User: The face of Paenibacillus FliT to be covered is a run of helices where leucine, isoleucine and methionine side chains lie among arginines, lysines and acids. A binder has to bury the greasy part without stranding those charges. What is the starting point?

Target, FliT: MDNYIEQLEKLTNLFMDSIEICSYEEVEEFITKRQSIVDFINMELQNKDVSTEDQKDRIKRVLGLDPVILKKMESLRLEAQEWLYNRRQAATQRSAYESNLSPGSILMDRRK
Starting binder: QKEEKEEVKEEVIEALRQLRRTVKSEDAKRFVREAEKSVDAADDDDDDDEGGFIQLRLIYLQVKLVAQRFALLKILQ

The predicted pose of the binder on its target:
Amino acid sequence: MDNYIEQLEKLTNLFMDSIEICSYEEVEEFITKRQSIVDFINMELQNKDVSTEDQKDRIKRVLGLDPVILKKMESLRLEAQEWLYNRRQAATQRSAYESNLSPGSILMDRRK
Amino acid sequence: QKEEKEEVKEEVIEALRQLRRTVKSEDAKRFVREAEKSVDAADDDDDDDEGGFIQLRLIYLQVKLVAQRFALLKILQ
């Protein structure tokens, strides 16, 4: 158990160190590696019904970073959408409605 | 290219179906509903095949992260 929690912490901390500049491929690598570690932790939990308070605290700290990671993934998704929109706009030579920025680039105040 | 996008879409839909069976909190159910909307939006963009694929793949990774989160939350119980 402690070895896998340590691996999860190290993986997560390394990813967080470069999260501002990470690419889609780096996110995919992180999720894939994390999946393997989580699978091992769950297998050990099924064999033992009890975790220590230290183990719980370490997992809580890792999980506390999930909202930041999700926000980065959403940012990358929107960047890909904007990048491709701009390339298509240039390739088709279509007239801009208002600007080269799409109306959706103002992410401001609503989810739909 | 279209076949790859459709394969990713199927993976995302199945992952969301499995996650929906697991989630109980209103925040988690909201995440599932918003992810389903994002899949529909990415699929409906006929002019943006490469962007649609990347968006679907990122949605898949977000769903995987949330599923991993719930698997780890069992330790806290």

Expert: A 77-residue minibinder whose third helix, from about D49 to the C-terminus, makes nearly all the contacts. Its middle, around L65, faces the target's I31, L70 and M73; its end, around L76, lies near target K56 and I59; an acidic loop precedes it. Structures and verdicts alike are computed, not measured: a structure prediction model rates each changed interface, and that rating stands in for binding.

User: Take A71Y first. A71 is late in helix 3 and only grazes target V38 and N42. What does a large aromatic do there?

Expert: Predicted binding is about the same, so the running best stays the starting design. Y71 does lie against V38 and N42 and hydrogen-bonds to N42, but L72 loses its contact with target L8. The gain and the loss may roughly cancel.

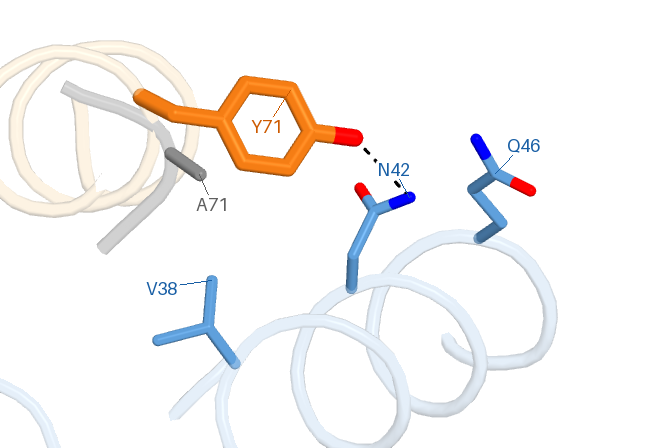
A71Y, with the old side chain in gray, the new one in orange and target residues V38, N42 and Q46 in blue. Only one of the repeated predictions is pictured each time, with dashes for its possible hydrogen bonds; a bond that most other predictions lack is treated as absent in the text.

User: K64 sits mid-helix and hydrogen-bonds to target Q35. What about K64R, which keeps the positive charge?

Expert: The calculation neither favors nor disfavors it, and the running best is unchanged. R64 leaves Q35, rests on target I31 and hydrogen-bonds to T32. One polar contact replaces another with the charge kept, which plausibly explains the level result.

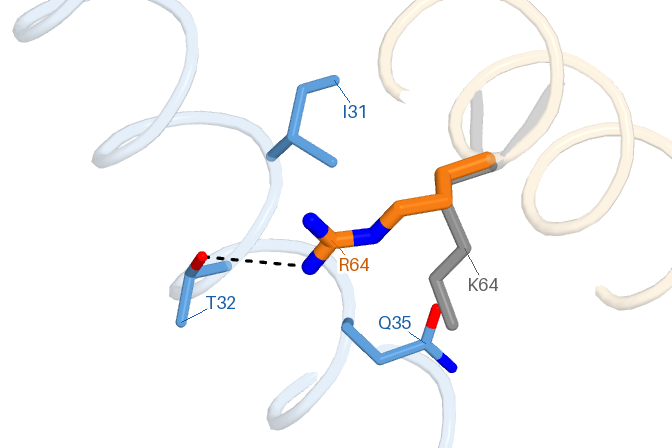
K64R beside target residues I31, T32 and Q35.

User: Now two changes together, Q55H and I75A. Q55, early in helix 3, hydrogen-bonds to target R77 and lies along it. I75, near the end, fills space against I41, L45 and I59, and its backbone hydrogen-bonds to S51.

Expert: This design ranks level with the running best, which is kept. H55 still touches R77 and reaches Q81, while A75 keeps only L45. Binder residues S38 and Q62 pick up hydrogen bonds to R77, which may offset the lost greasy contact, though the pair can't be separated.

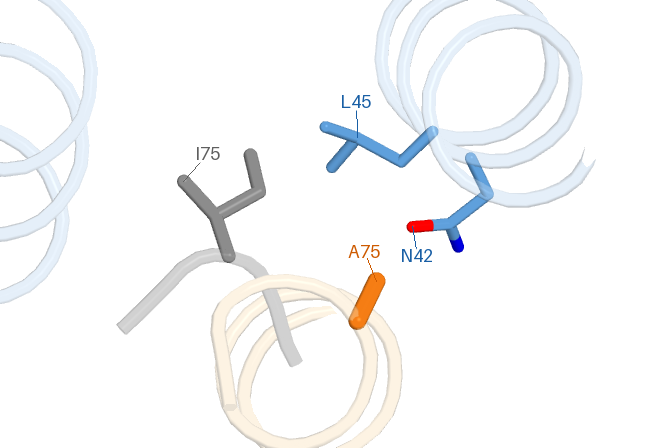
I75A near target residues N42 and L45, with the old binder laid onto the new pose.

User: And D46H with L76A? D46 is in the acidic loop, just brushing target R88. L76, next to last, covers K56, I59 and K60.

Expert: No real change in predicted binding; neither change is carried forward. H46 has no steady contact, and A76 still touches all three target residues despite its smaller size. That suggests the helix end can lose some bulk at little predicted cost.

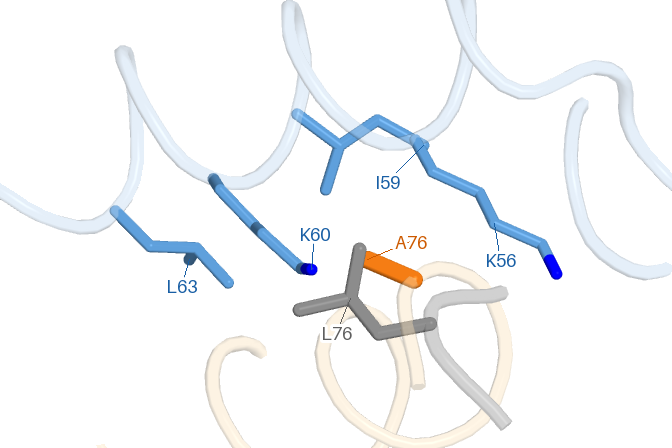
L76A with target residues K56, I59, K60 and L63.

User: Next, G51E plus L73V. G51, at the start of helix 3, scarcely meets target L84. L73, near the other end, sits on L63.

Expert: It is about as good a predicted binder as the running best, which stands. E51 lies on L84 and forms a salt bridge with target R88, while the smaller V73 hardly reaches L63. An added charge pair and a thinner greasy contact may balance, but neither effect is isolated.

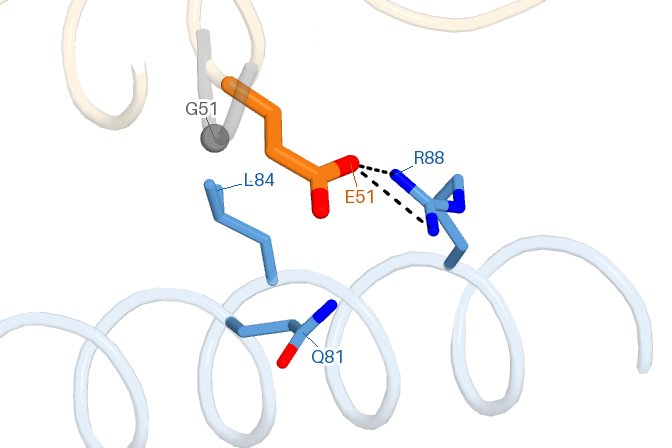
G51E with target residues Q81, L84 and R88.

User: Q62 is mid-helix, against target L70 and M73. Does Q62Y use those two better?

Expert: It ranks worse, and the running best keeps Q62. Y62 touches the same L70 and M73, but the neighboring L65 loses its contact with M73. The larger ring may be crowding L65, though the contacts alone don't settle it.

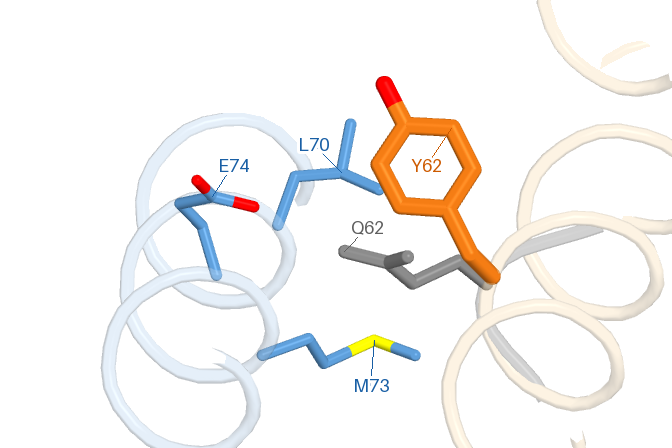
Q62Y with target residues L70, M73 and E74.

User: Then L58E and I59E together. L58 lies against target Y24, L76 and R77, and I59 against R77. Could two acids suit that arginine?

Expert: Predicted binding is weaker, and both changes are dropped. E58 contacts M73 and R77 but gives up Y24 and L76; E59 touches nothing steadily. New salt bridges from the binder's D48 to R88 and E50 to R87 don't rescue the design. Probably the lost greasy contact costs more than the added charge returns.

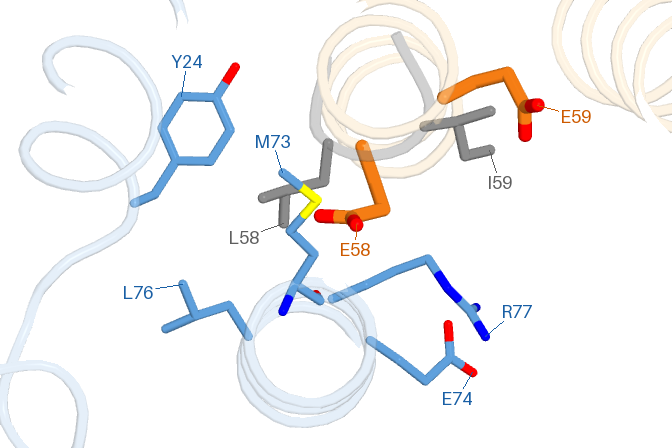
L58E and I59E with target residues Y24, M73, E74, L76 and R77.

User: What of R30Q with D49E? R30, in helix 2, has no steady target contact, and D49, where helix 3 begins, just grazes R88.

Expert: The design ranks about the same, so the running best remains the start. Neither Q30 nor E49 makes a steady contact. With so little interface at either position, a flat result is unsurprising.

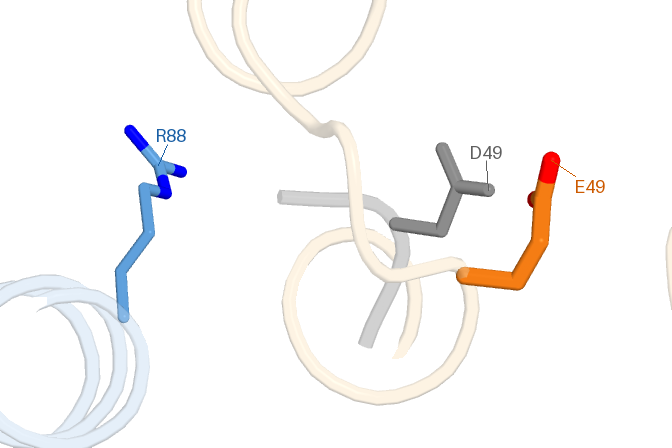
D49E with target residue R88.

User: And R30K alone, a swap that keeps the charge?

Expert: Again predicted binding holds level, and the change isn't kept. K30, like R30, makes no steady contact with the target. Position 30 appears to lie outside the working interface.

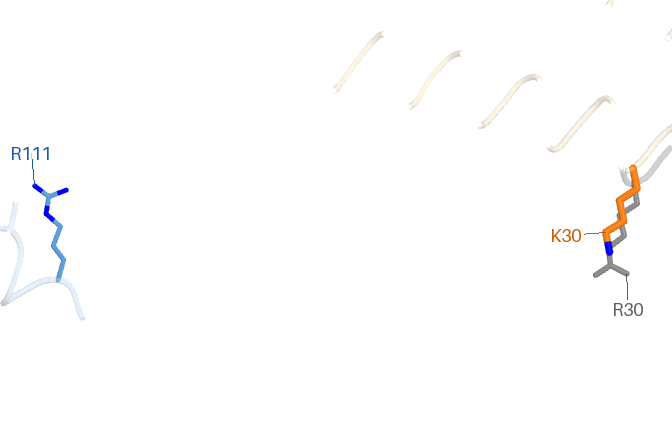
R30K with target residue R111.

User: Back to the early part of helix 3, with R57K and L58F. R57 forms a salt bridge with target E28; L58 covers Y24, L76 and R77.

Expert: The calculation favors this design, which becomes the running best, with both changes carried forward. K57 gives up E28 and rests on Y24. F58 keeps L58's three partners and adds A80. The broader aromatic surface probably helps, but the two changes came together, so neither earns the credit alone. The binder's D48 and E50 also gain salt bridges with R88 and R87.

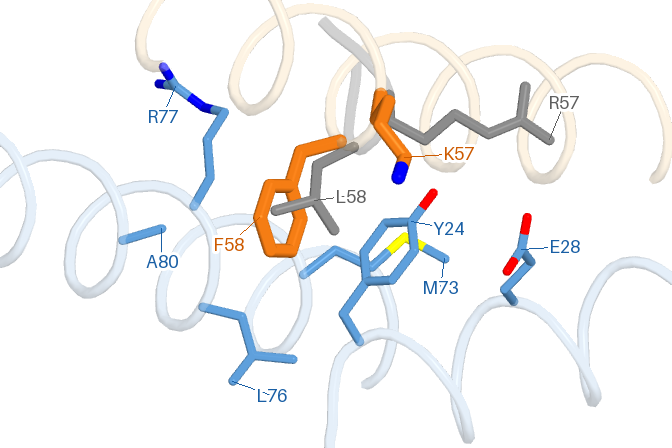
R57K and L58F with target residues Y24, E28, M73, L76, R77 and A80.

User: On that new background, A71R and L73E? A71 still just touches V38 and N42, and L73 lies on L63.

Expert: Predicted binding doesn't move appreciably, and the running best stays. R71 spreads over V38 and N42, while E73 only skims L63. Both positions seem to sit at the edge of the contact, where polar side chains can be tolerated.

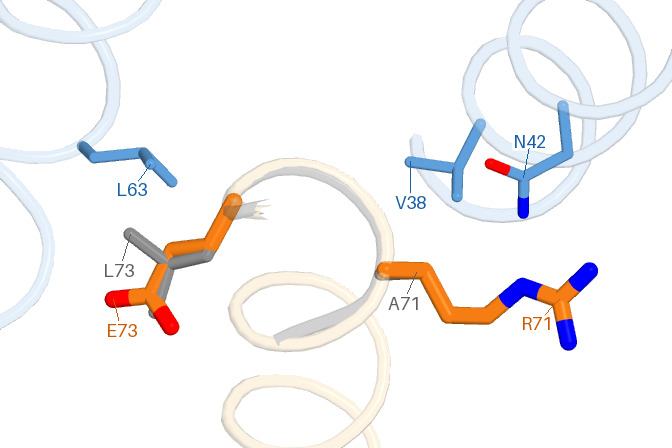
A71R and L73E with target residues V38, N42 and L63.

User: K74G with L76I? K74 has no steady contact, and L76 now touches K56 and I59.

Expert: It ranks alongside the running best without displacing it. G74 is as idle as K74 was, and I76 covers K56, I59 and K60. Leucine and isoleucine are similar in size and greasiness, which fits the small effect.

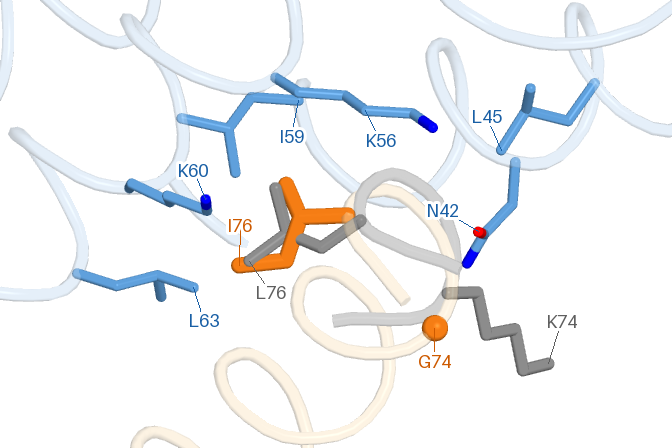
K74G and L76I with target residues N42, L45, K56, I59, K60 and L63.

User: Now I54S and L61F. I54, early in helix 3, sits on target L84. L61, further along, is enclosed by Y24, V27, E28 and I31.

Expert: It is a poorer predicted binder, so I54 and L61 stay. S54 loses L84 and merely brushes A80. F61 keeps all its old partners and adds M73, yet the design still falls back. Losing a greasy side chain at 54 may be the cost, but the pair doesn't show which change is responsible.

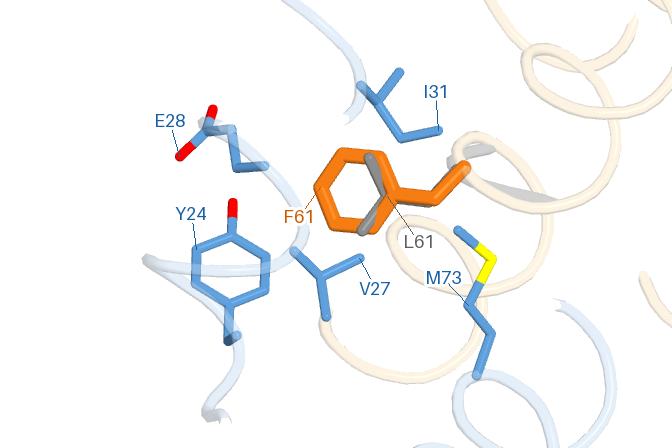
L61F with target residues Y24, V27, E28, I31 and M73.

User: E50D and L65E next. E50 has a salt bridge with target R87. L65, at the center, meets I31, D66, I69, L70 and M73, and its backbone hydrogen-bonds to R34.

Expert: Predicted binding is about unchanged, and the running best is kept. D50 has no steady contact, though the binder's D47 and D49 now pair with R88. E65 gains a salt bridge with R34 but loses I69 and sits close to D66, a like charge. Attraction and repulsion may offset each other here.

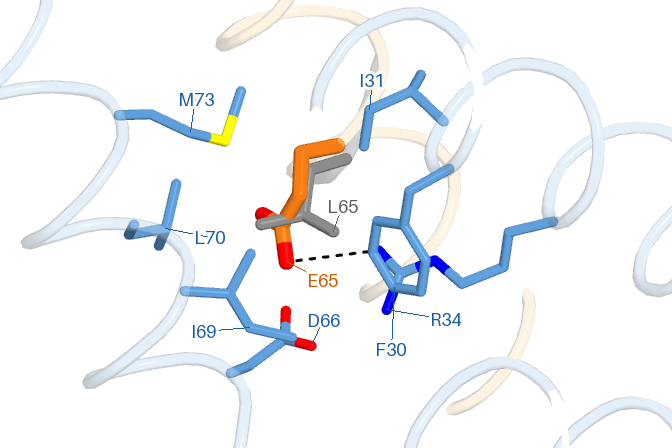
L65E with target residues F30, I31, R34, D66, I69, L70 and M73.

User: What about F58E with I75L? F58 covers Y24, L76, R77 and A80; I75 touches I41 and L45, with its backbone hydrogen-bonded to S51.

Expert: The calculation sees little difference, and the running best keeps F58 and I75. E58 holds Y24 and R77, with a hydrogen bond to R77's backbone, but drops L76 and A80. L75 keeps its contacts and adds I59, which may compensate.

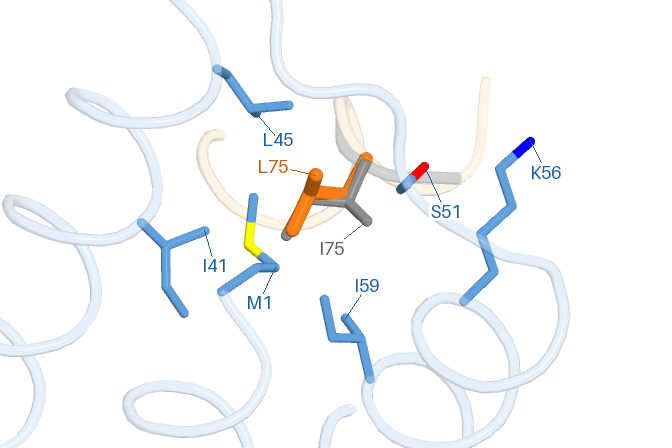
I75L with target residues M1, I41, L45, S51, K56 and I59.

User: R69, late in helix 3, has a salt bridge with target D66, lies on L63 and hydrogen-bonds to L63's backbone. R69H?

Expert: It ranks about equal and isn't adopted. H69 still rests on L63 and hydrogen-bonds to D66, but loses the bond to L63's backbone. Keeping a polar link to D66 may be enough to hold the prediction level.

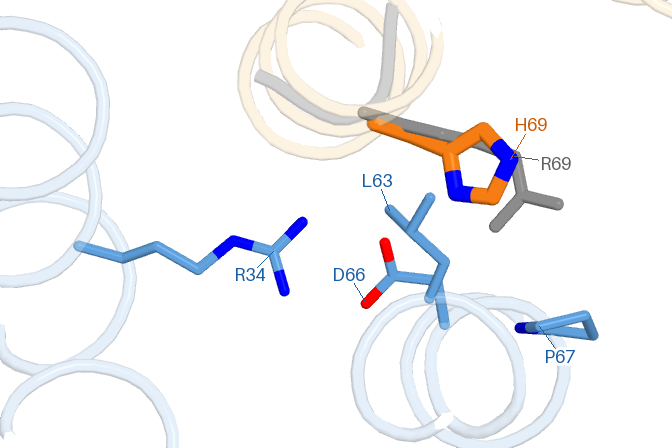
R69H with target residues R34, L63, D66 and P67.

User: And L65F by itself, at that central position among I31, D66, I69, L70 and M73?

Expert: Predicted binding is stronger, and L65F joins R57K and L58F in the running best. F65 keeps every L65 contact, including the backbone hydrogen bond to R34, and also reaches F30 and R34's side chain. A larger, aromatic side chain likely fills this greasy pocket better. As the only change, it takes the credit.

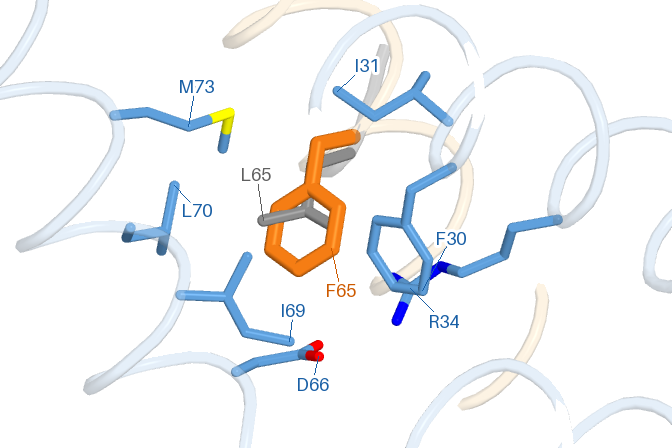
L65F with target residues F30, I31, R34, D66, I69, L70 and M73.

User: E50D alone, then, with E50 paired to target R87?

Expert: No clear shift in predicted binding; E50 is retained. D50 is shorter and just grazes L84, losing R87, but the neighboring D49 forms a salt bridge with R88. In this acidic stretch, one residue can apparently stand in for another.

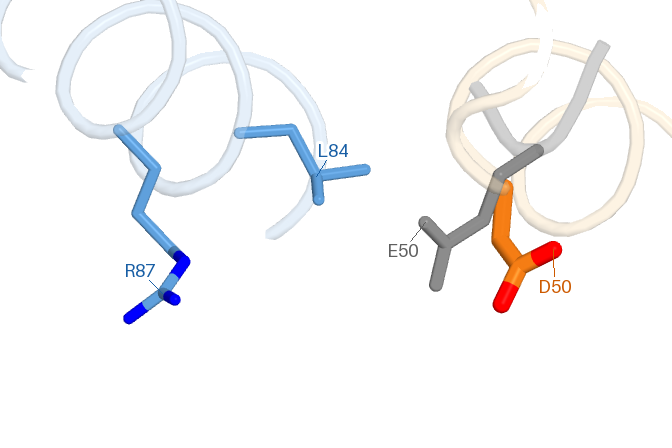
E50D with target residues L84 and R87.

User: Finally, F58G with F65N. F58 covers Y24, L76, R77 and A80; F65 spans F30, I31, R34, D66, I69, L70 and M73.

Expert: The design ranks far worse, and the running best stands. G58 hardly meets Y24 and R77. N65 keeps I31 and M73 and hydrogen-bonds to R34, but loses the rest. Removing two large aromatics together probably empties the center of the interface; the split between them is unknown.

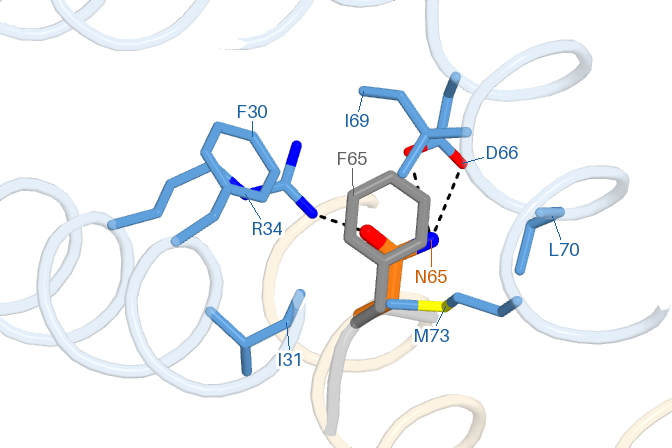
F65N with target residues F30, I31, R34, D66, I69, L70 and M73.

User: Which design ends up on top?

Expert: The one carrying R57K, L58F and L65F. It is a far better predicted binder than the start, and its modelled interface is confident, though whether it truly binds is unknown.

Final binder: QKEEKEEVKEEVIEALRQLRRTVKSEDAKRFVREAEKSVDAADDDDDDDEGGFIQLKFIYLQVKFVAQRFALLKILQ

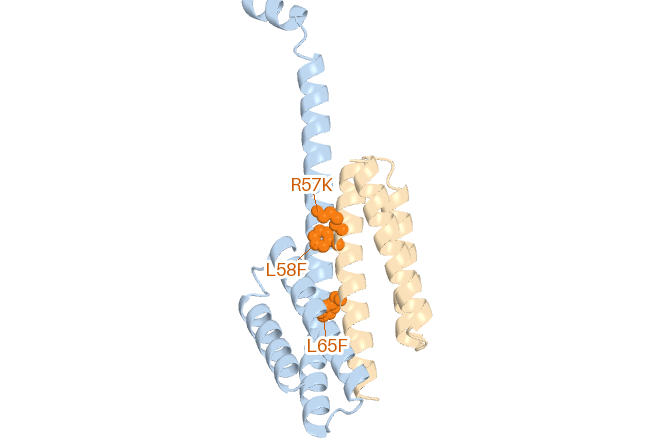
The whole final complex, target in pale blue and binder in pale orange, with the side chains that differ from the start as orange spheres.

User: So what does this target want from a binder?

Expert: The predictions favor a greasy helix with a large aromatic at its center. Position 65 is the clearest case: phenylalanine beats leucine against I31, I69, L70 and M73. Glutamate there, tried with E50D, holds level, perhaps through R34, while asparagine appears only in the far worse pair with F58G.

Position 58 also seems to suit phenylalanine, over Y24, L76, R77 and A80, but that gain came with R57K. Glutamate at 58 fares worse beside I59E and level beside I75L, so the evidence there is mixed. It seems prudent to keep greasy side chains at 54 and 61, since changing both is disfavored, and to avoid tyrosine at 62, where glutamine does better.

Around these, the polar rim looks forgiving. Acids near 47 to 50 can pair with R87 and R88, and a partner for D66 at 69 can be arginine or histidine. Positions 64, 71, 73, 75 and 76 tolerate the changes tried, some only in pairs, and position 30 contributes no steady contact. Effort is best spent on filling the center, not on decorating the edge.